# Shaping a nanobody against a bacterial carrier domain

The target is a carrier domain-containing protein from Pseudomonadota, and the chain used here may be just one domain of it. Its binding site is a largely helical surface with adjoining loops, where hydrophobic side chains lie among acidic ones.

Target sequence: MNEREIRLILVDGLEAGAVHQVNDVSIRESFLAGTRDLTFAELEMDSLAKMELCIAIEVGTGVSLAPEELGRFAAIGEIVTMLRERLHA

Starting nanobody (VHH): EVQLVESGGGVVQPGGSLRLSCAASGSFFSAIALAWYRQAPGKQRELVALIMRNDSTGSADSVKGRFTISRVNAKDTVYLQMNSLRPEDTALYYCYMLDRPRGRLDQYWGQGTLVTVSS

Predicted structure:
């Protein structure tokens, strides 16, 4: 699974959780291209949005991540890095 | 194969309460997530409430404070307690289970139970 596929899974998960920033075409495309990150501070996700993201990650990649574990990341790009490492193992 | 069977739907007046049940033909214990979705006529199916394996829960903003998801593993049953019902809660309510019994993800849907909120 390549980086762009991982980024698409994450964007789709954020959209499913009603995280409105990913509805902006410029933000979505720059994140997918890897030229922009999305910080948890700017996303202000509620508990359902975090659960939706974790569900999308497990469905798309098979990697299990509890919503509580999201707190160790500052930005969505750190999840991309973690997923690439686990999927290469 | 797991089958999900919803029950508890019906007709209720605004402000009323209902409790939906979803029974599984197999064990919920390994389930990654259990959820309730709903679909009103002519609308997209939407997530209402979600419970994770560790019992953390979430709900859509439109039902927050009014609906509560819970489960009883010994009964292989997930519940949706719906309070302060409004006409806009009228929908077909679906139970959903996400599981990985042998390393492959399996998604299961029930057939739905109808909730009608009207005077």
């Amino acid at each position: 699974m390549n980086e762009r596929e991982i980024r698409l899974i994450l964007v789709d998960g954020l959209e499913a959780g009603a995280v409105h920033q990913v509805n902006d075409v410029s933000i979505r495309e720059s994140f997918l291209a890897g030229t922009r990150d999305l910080t948890f501070a700017e996303l202000e996700m509620d508990s359902l949005a975090k659960m939706e993201l974790c569900i999308a990650i497990e469905v798309g990649t098979g990697v299990s991540l509890a919503p509580e574990e999201l707190g160790r990341f500052a930005a969505i790009g750190e999840i991309v890095t973690m997923l690439r490492e686990r999927l290469h193992a | 194969e797991v089958q999900l069977v919803e029950s508890g739907g019906g007709v209720v007046q605004p402000g009323g309460s209902l409790r939906l049940s979803c029974a599984a033909s197999g064990s919920f214990f390994s389930a990654i997530a259990l959820a309730w979705y709903r679909q009103a006529p002519g609308k997209q199916r939407e997530l209402v409430a979600l419970i994770m394996r560790n019992d953390s829960t979430g709900s859509a903003d439109s039902v927050k404070g009014r609906f509560t998801i819970s489960r009883v593993n010994a009964k292989d049953t997930v519940y949706l307690q719906m309070n302060s019902l409004r006409p806009e809660d009228t929908a077909l309510y679906y139970c959903y289970m996400l599981d990985r019994p042998r390393g492959r993800l399996d998604q299961y849907w029930g057939q739905g139970t109808l909730v009608t909120v009207s005077s």

Numbering runs sequentially along each chain and follows no antibody scheme. All the complexes are computer models, and every binding outcome is a prediction drawn from them, with nothing measured.

On the target, Leu48, Met51, Ile55 and Val59 form a hydrophobic strip, with Asp46 and Ser47 at one end, Glu52 and Glu58 alongside, and Ala66, Pro67 and Glu68 nearby. The starting nanobody covers the strip with Leu50 and Met52 from CDR2, Leu98 and Leu105 from CDR3, and framework Leu47. Its Ile32 rests on target Glu58, which also forms a salt bridge with binder Arg100, while binder Asn54 hydrogen-bonds to target Glu68.

Each step is made on, and compared with, the best design so far, called the reference.

## Step 1: Met52Leu + Thr57Ala + Gly58Asp

These three CDR2 replacements are together predicted to strengthen binding, and the variant becomes the reference. Leu52 takes over the methionine's packing against target Met51, Ile55 and Pro67. Ala57 grazes target Met51, as the threonine did, but no longer reaches Ser47. Where Gly58 only skimmed the surface, Asp58 hydrogen-bonds to target Ser47 and packs against Ser47 and Leu48.

Elsewhere, binder Ser56 gains packing on target Pro67 and a hydrogen bond to Glu68, while binder Leu47 loses contact with target Glu52. A carboxylate is a good partner for a serine hydroxyl, but this step alone cannot apportion the credit.

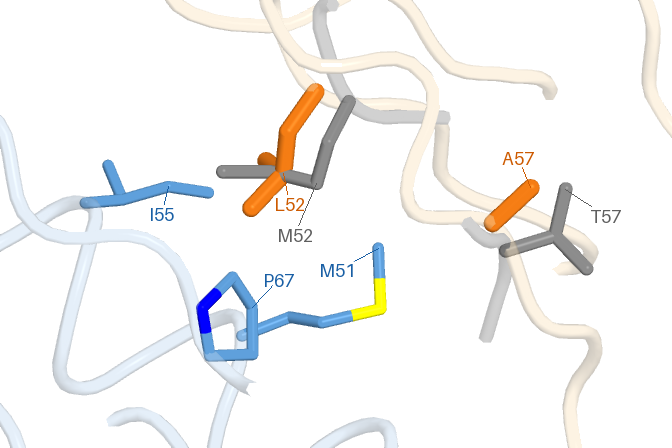
Met52Leu and Thr57Ala beside target Met51, Ile55 and Pro67, with old side chains in gray, new ones in orange and target residues in blue. These views use one predicted model apiece and draw its polar contacts as dashes; some don't hold up in repeat predictions, and the text doesn't count them.

## Step 2: Leu50Ala

Predicted binding is much weaker with Leu50Ala, and the reference stays. This CDR2 leucine lies across target Leu48, Met51 and Ile55; with alanine, the nanobody cannot be placed reliably on the target at all. A lone methyl group presumably leaves the middle of the hydrophobic strip unfilled.

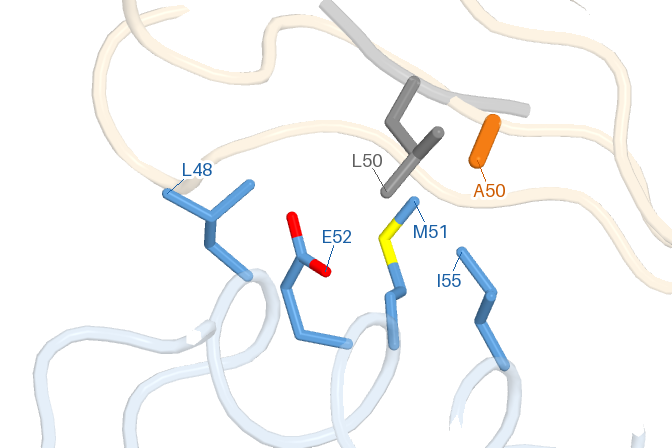
Leu50Ala with target Leu48, Met51, Glu52 and Ile55.

## Step 3: Leu105Ile

With Leu105Ile in CDR3, predicted affinity increases, and the replacement is carried forward. Both residues pack against target Val59, so the contacts do not explain the gain. Isoleucine has the same volume but branches closer to the backbone, which may fit the valine better or steady the loop.

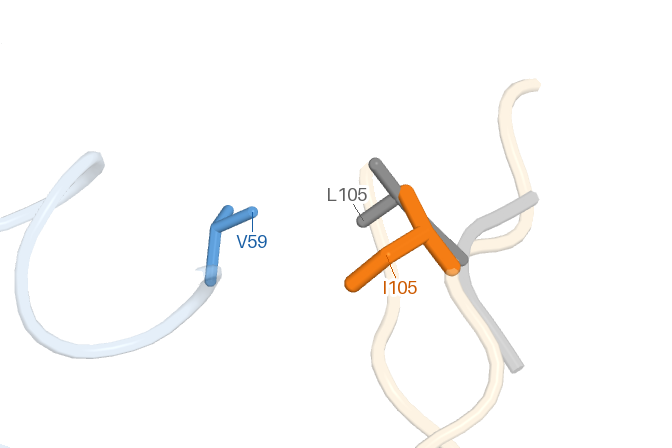
Leu105Ile next to target Val59.

## Step 4: Ser56Arg + Asp58Tyr + Arg100Leu

This combination is predicted to be severely damaging and is dropped. It alters both ends of the interface, and no dependable pose emerges. In the reference, CDR2 Ser56 engages target Pro67 and Glu68, and Asp58 bonds to target Ser47. CDR3 Arg100 by now hydrogen-bonds to the backbone of target Glu58 and Val59 while packing on Val59 and Gly62.

A leucine side chain cannot donate those hydrogen bonds, and arginine and tyrosine are far bulkier than the residues they replace. Any of the three could be responsible.

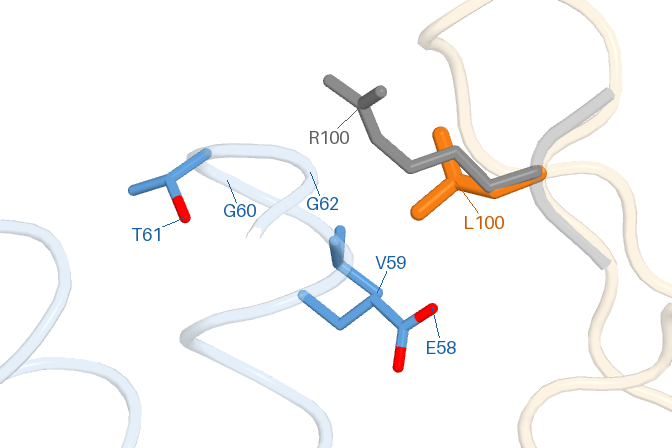
Arg100Leu, with the variant laid onto the reference pose, near target Glu58, Val59, Gly60, Thr61 and Gly62.

## Step 5: Ala57Pro + Asp58Gln + Ser59Asn

Predicted affinity decreases sharply with these consecutive CDR2 replacements, so none is kept. The variant's placement is too uncertain to read contacts from. In the reference, Ala57 and Ser59 merely brush target Met51 and Leu48, respectively, on either side of the Asp58 bond to target Ser47. Proline could distort the backbone here, and glutamine is longer than aspartate and uncharged, but their effects cannot be separated from that of Asn59.

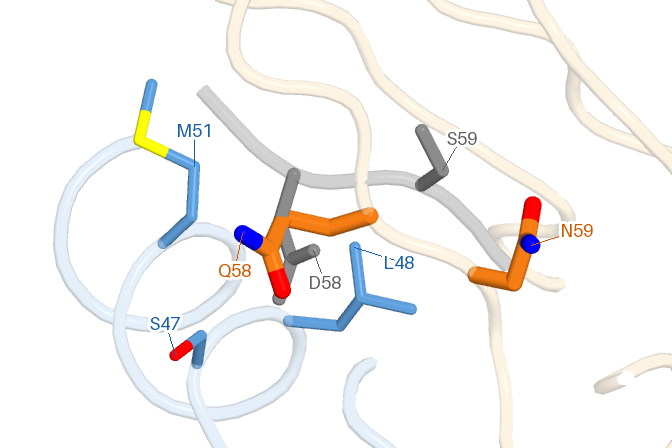
Asp58Gln and Ser59Asn alongside target Ser47, Leu48 and Met51.

## Step 6: Leu50Val + Ser59Asn

The pair is predicted to impair binding greatly, leaving the reference unchanged. Binder Val50 keeps target Met51 but loses the leucine's packing on Leu48 and Ile55. Asn59 touches target Leu48 as lightly as the serine did, and a new hydrogen bond from binder Asp58 to the Leu48 backbone does not compensate. Given the alanine result, the shorter reach at position 50 is the likelier cause, although Asn59 may contribute.

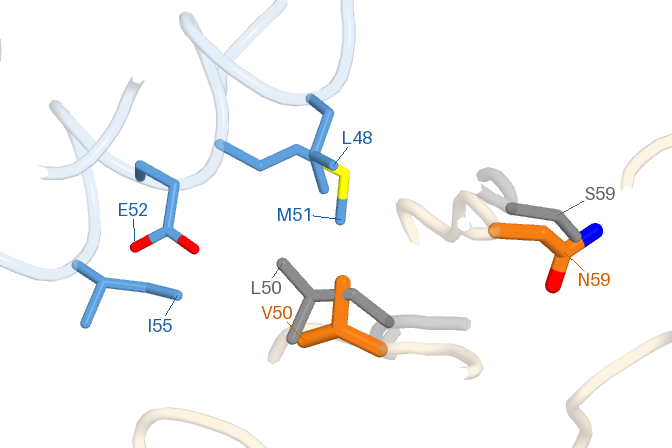
Leu50Val and Ser59Asn with target Leu48, Met51, Glu52 and Ile55.

## Step 7: Asp55Gly

Asp55Gly is predicted to be tolerated, with no real gain, so the reference keeps its aspartate. Neither residue at this CDR2 position makes a lasting contact with the target, which fits the lack of effect.

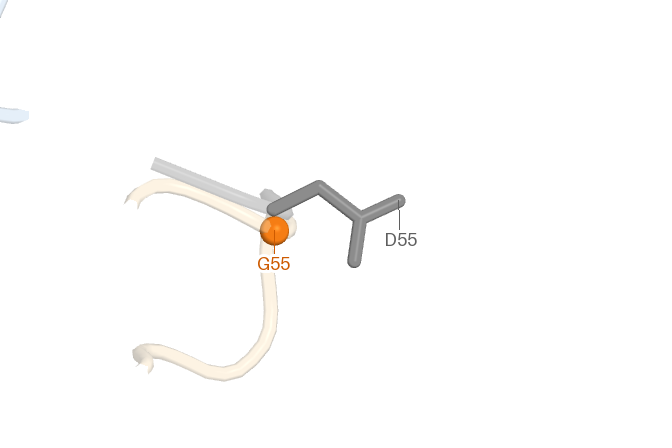
Asp55Gly, with no target residue close enough to be drawn.

## Step 8: Ala57Thr + Asp58Glu + Ser59Asp

Predicted binding is far weaker for this CDR2 variant, and it is set aside. The models give no trustworthy arrangement in place of the Asp58 bond to target Ser47 and the light contacts of Ala57 and Ser59. Glutamate preserves the charge but may overshoot the serine. Asp59 adds negative charge where target Asp46 already lies close to the binder's framework Asp61, so repulsion is also plausible. Thr57 may share the blame.

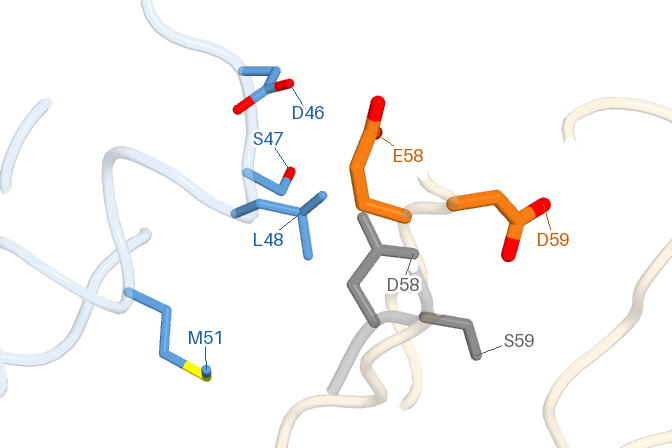
Asp58Glu and Ser59Asp near target Asp46, Ser47, Leu48 and Met51.

## Step 9: Ala57Thr

On its own, Ala57Thr is predicted to weaken binding, and alanine stays. Either residue just grazes target Met51, but the neighbors shift. Binder Asp58 gains packing on Met51 and a hydrogen bond to the target's Leu48 backbone, and binder Asp61 moves away from target Asp46. Meanwhile, binder Leu50 loses its packing on Leu48. Threonine may nudge CDR2 into a position where that hydrophobic loss outweighs the gains.

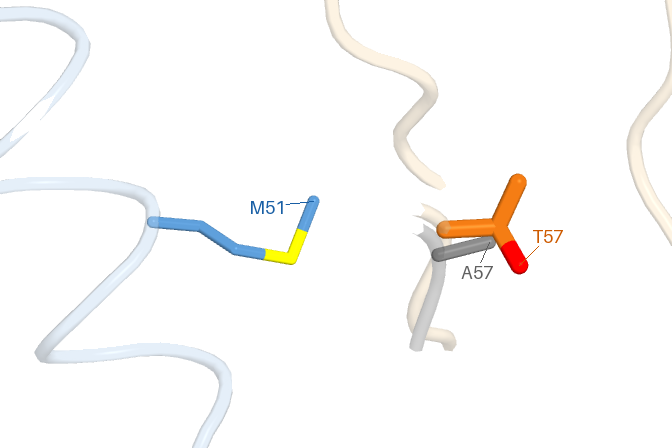
Ala57Thr beside target Met51.

## Step 10: Ile32Pro

Ile32Pro in CDR1 is predicted to be highly damaging and is not adopted. In the reference, the isoleucine packs on target Ile55, Glu58 and Val59, whereas proline retains only Glu58.

Binder Ser56 also loses target Pro67 and Glu68, and Arg100 loses its bond to the Val59 backbone. New packing of binder Leu47 on target Glu52 and binder Asp58 on target Met51 suggests that the nanobody tilts toward the other end of the site. Both proline's short reach and its constrained backbone could contribute.

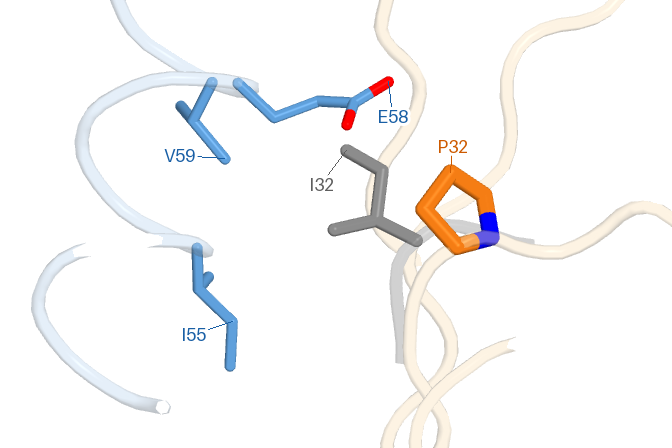
Ile32Pro against target Ile55, Glu58 and Val59.

## Step 11: Leu98Asp + Ile105Tyr

These CDR3 replacements bring a large decrease in predicted affinity, and the reference stands. Leu98, by now only lightly touching target Ile55 and Val59, becomes an aspartate that skims Ile55 alone. Tyr105 still packs on Val59, and binder Leu50 picks up target Glu52.

Such modest contact changes hardly explain the loss. A carboxylate beside a hydrophobic patch may be costly to strip of water, or tyrosine may be too bulky; neither is tested separately.

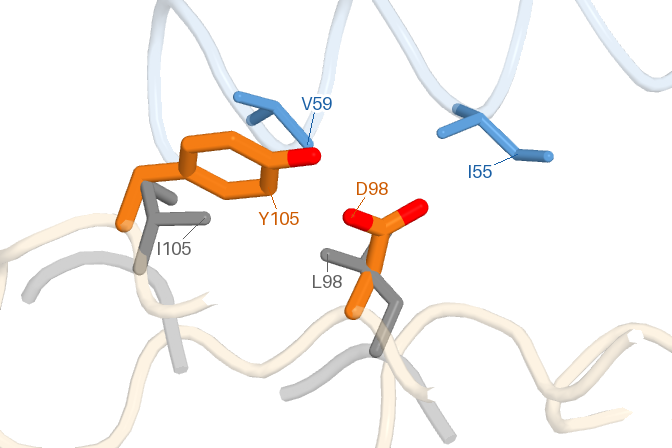
Leu98Asp and Ile105Tyr with target Ile55 and Val59.

## Step 12: Leu50Ile + Ile105Arg

Together these are predicted to weaken binding markedly, and both are discarded. Binder Ile50 only grazes target Leu48, Met51 and Ile55, where leucine packed firmly, and binder Ala33 loses Ile55. Arg105 remains on target Val59 but brings a charge to a nonpolar contact. Binder Asp58 gains target Met51 and Asp61 moves clear of target Asp46, without rescuing the variant.

The looser packing suggests that shape matters as well as volume at position 50, though the arginine could account for some or much of the loss.

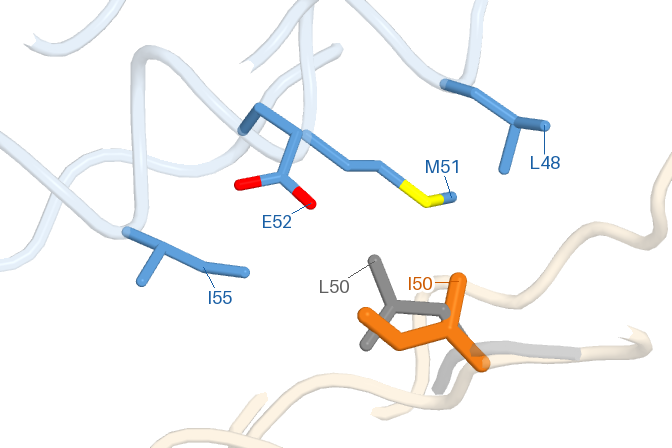
Leu50Ile facing target Leu48, Met51, Glu52 and Ile55.

## Step 13: Asn54Ser + Arg104Ile

Predicted binding is essentially unchanged by this pair, so the reference is retained. In CDR2, the Asn54 hydrogen bond to target Glu68 gives way to Ser54 packing on Ala66. CDR3 position 104 has no persistent target contact with either residue, although binder Arg100 stops packing on target Val59. The asparagine's bond seems dispensable, perhaps because binder Ser56 also engages Glu68.

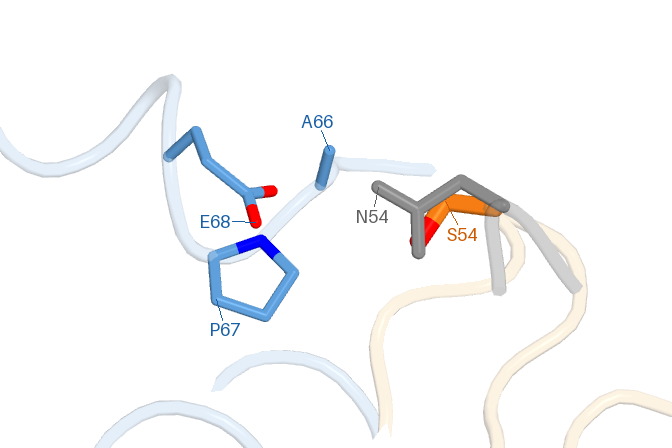
Asn54Ser near target Ala66, Pro67 and Glu68.

## Step 14: Ala57Thr + Asp58Gly

Restoring these two starting residues is predicted to impair binding, and the variant is not kept. Thr57 brushes target Met51 much as alanine does. Gly58 gives up the hydrogen bond to target Ser47 and the packing around it, leaving only faint contact with Leu48 and Met51. Threonine is already unfavorable alone, so the pair does not reveal the glycine's share.

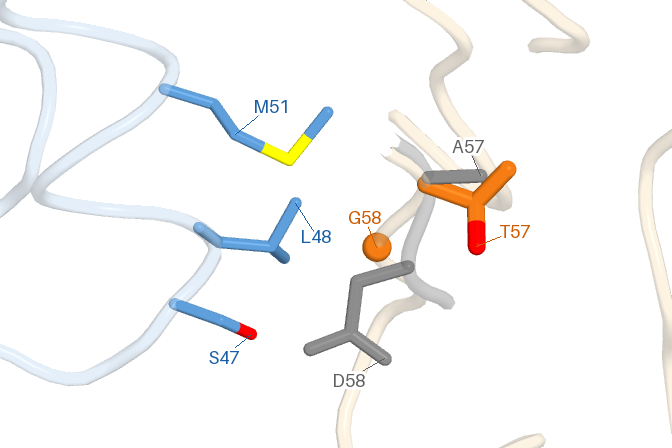
Asp58Gly and Ala57Thr with target Ser47, Leu48 and Met51.

## Step 15: Asp58Gly

Predicted affinity decreases with Asp58Gly alone, so aspartate remains. Again the bond to target Ser47 disappears, and packing on Ser47 and Leu48 dwindles to a light touch on Leu48 and Met51. This isolates a contribution from Asp58, most likely through its fit against the serine at the start of the helix.

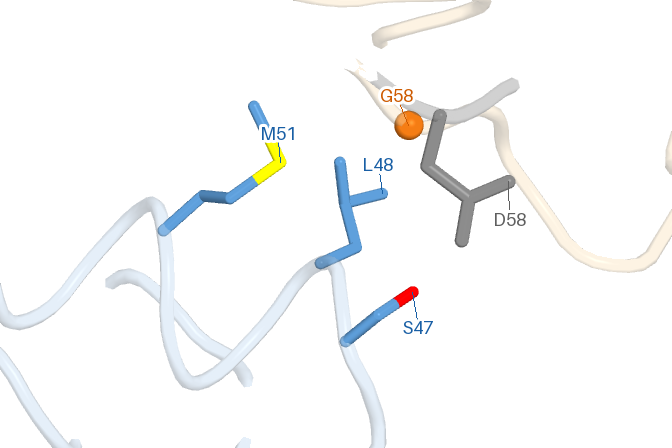
Asp58Gly beside target Ser47, Leu48 and Met51.

## Step 16: Phe28Ile + Asp99Glu

This pair is predicted to be advantageous and becomes the new reference. Neither CDR1 position 28 nor CDR3 position 99 holds a steady contact with the target, before or after, so the contacts offer no explanation. An indirect effect on loop conformation is possible, but it cannot be assigned to either replacement.

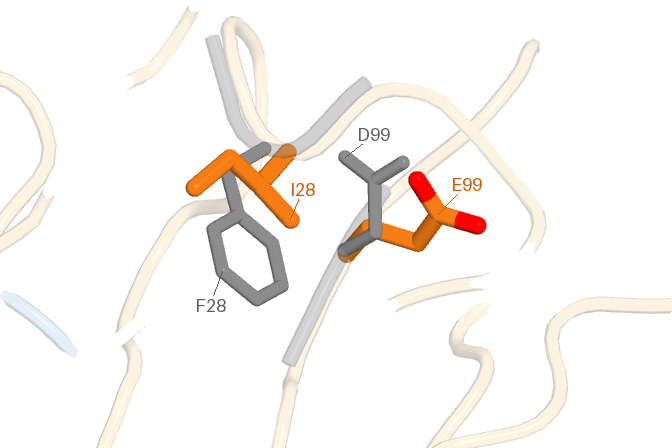
Phe28Ile and Asp99Glu, with no target residue near enough to be shown.

## Step 17: Phe29Ser + Asn54Ser

Predicted affinity holds about level with these replacements, and the reference does not change. CDR1 position 29 makes no sustained target contact as either phenylalanine or serine. In this reference, binder Asn54 already packs on target Ala66 instead of bonding to Glu68, and serine does the same. As in step 13, either small polar residue appears adequate.

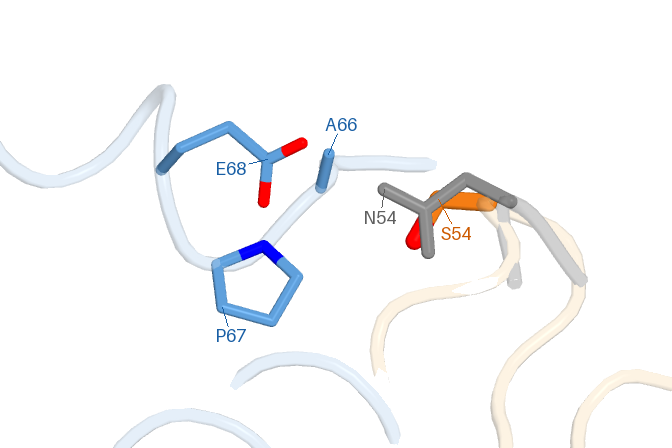
Asn54Ser alongside target Ala66, Pro67 and Glu68.

## Step 18: Ala57Trp

Ala57Trp is predicted to be tolerated without improving binding, so alanine is kept. Despite its size, tryptophan only grazes target Met51, just like alanine, and presumably points mostly away from the interface. Bulk therefore seems an unlikely reason for the threonine penalty in step 9, which may instead reflect branching or a hydroxyl close to the backbone.

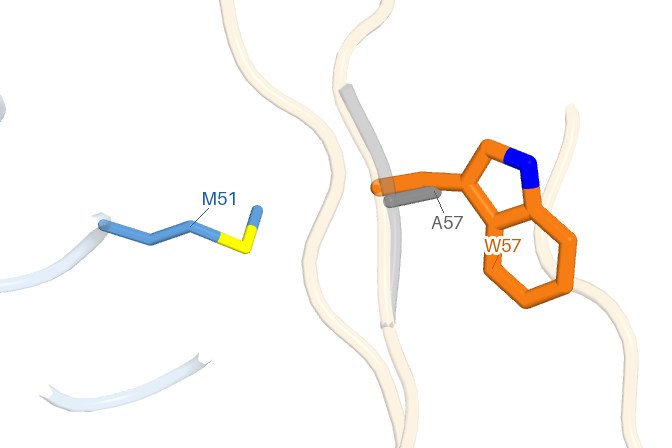
Ala57Trp next to target Met51.

## The final design

The best design overall is the reference from step 16, carrying Phe28Ile + Met52Leu + Thr57Ala + Gly58Asp + Asp99Glu + Leu105Ile. Its predicted binding is much stronger than that of the starting nanobody, and its interface is modeled with confidence.

Final sequence: EVQLVESGGGVVQPGGSLRLSCAASGSIFSAIALAWYRQAPGKQRELVALILRNDSADSADSVKGRFTISRVNAKDTVYLQMNSLRPEDTALYYCYMLERPRGRIDQYWGQGTLVTVSS

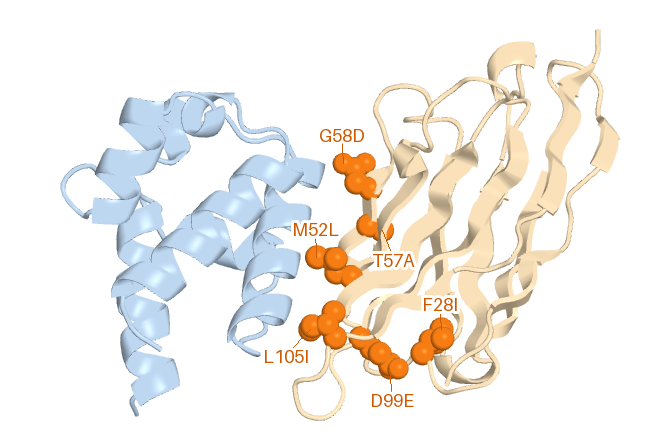
The whole final complex, with the target in pale blue, the binder in pale orange and side chains that differ from the start as orange spheres.

## What this target wants from a binder

The predictions favor well-fitted aliphatic side chains along the target's hydrophobic strip. On the binder, that means Leu50 across Leu48, Met51 and Ile55, Ile32 on Ile55, Glu58 and Val59, and isoleucine in preference to leucine at 105, against Val59. Binder Ala33, Leu47 and Leu52 complete this surface, though their individual contributions are untested.

Around the strip, the models favor polar partners. Binder Asp58 against target Ser47 has the most direct support. The final complex also pairs binder Ser56 with target Glu68, Arg53 with the target's Glu58 carboxylate, and Arg100 with the backbone of target Glu58 and Val59, but none of these is varied alone.

The predictions argue against shortening binder Leu50, and against proline at 32, threonine at 57 or glycine at 58. Ile50, Asp98, Tyr105, Arg105 and extra negative charge near target Asp46 also warrant caution, although each appears only in combination. Binder positions 29, 54, 55 and 104 accept the replacements tried with little predicted effect, making them the likeliest places to vary while preserving the interface.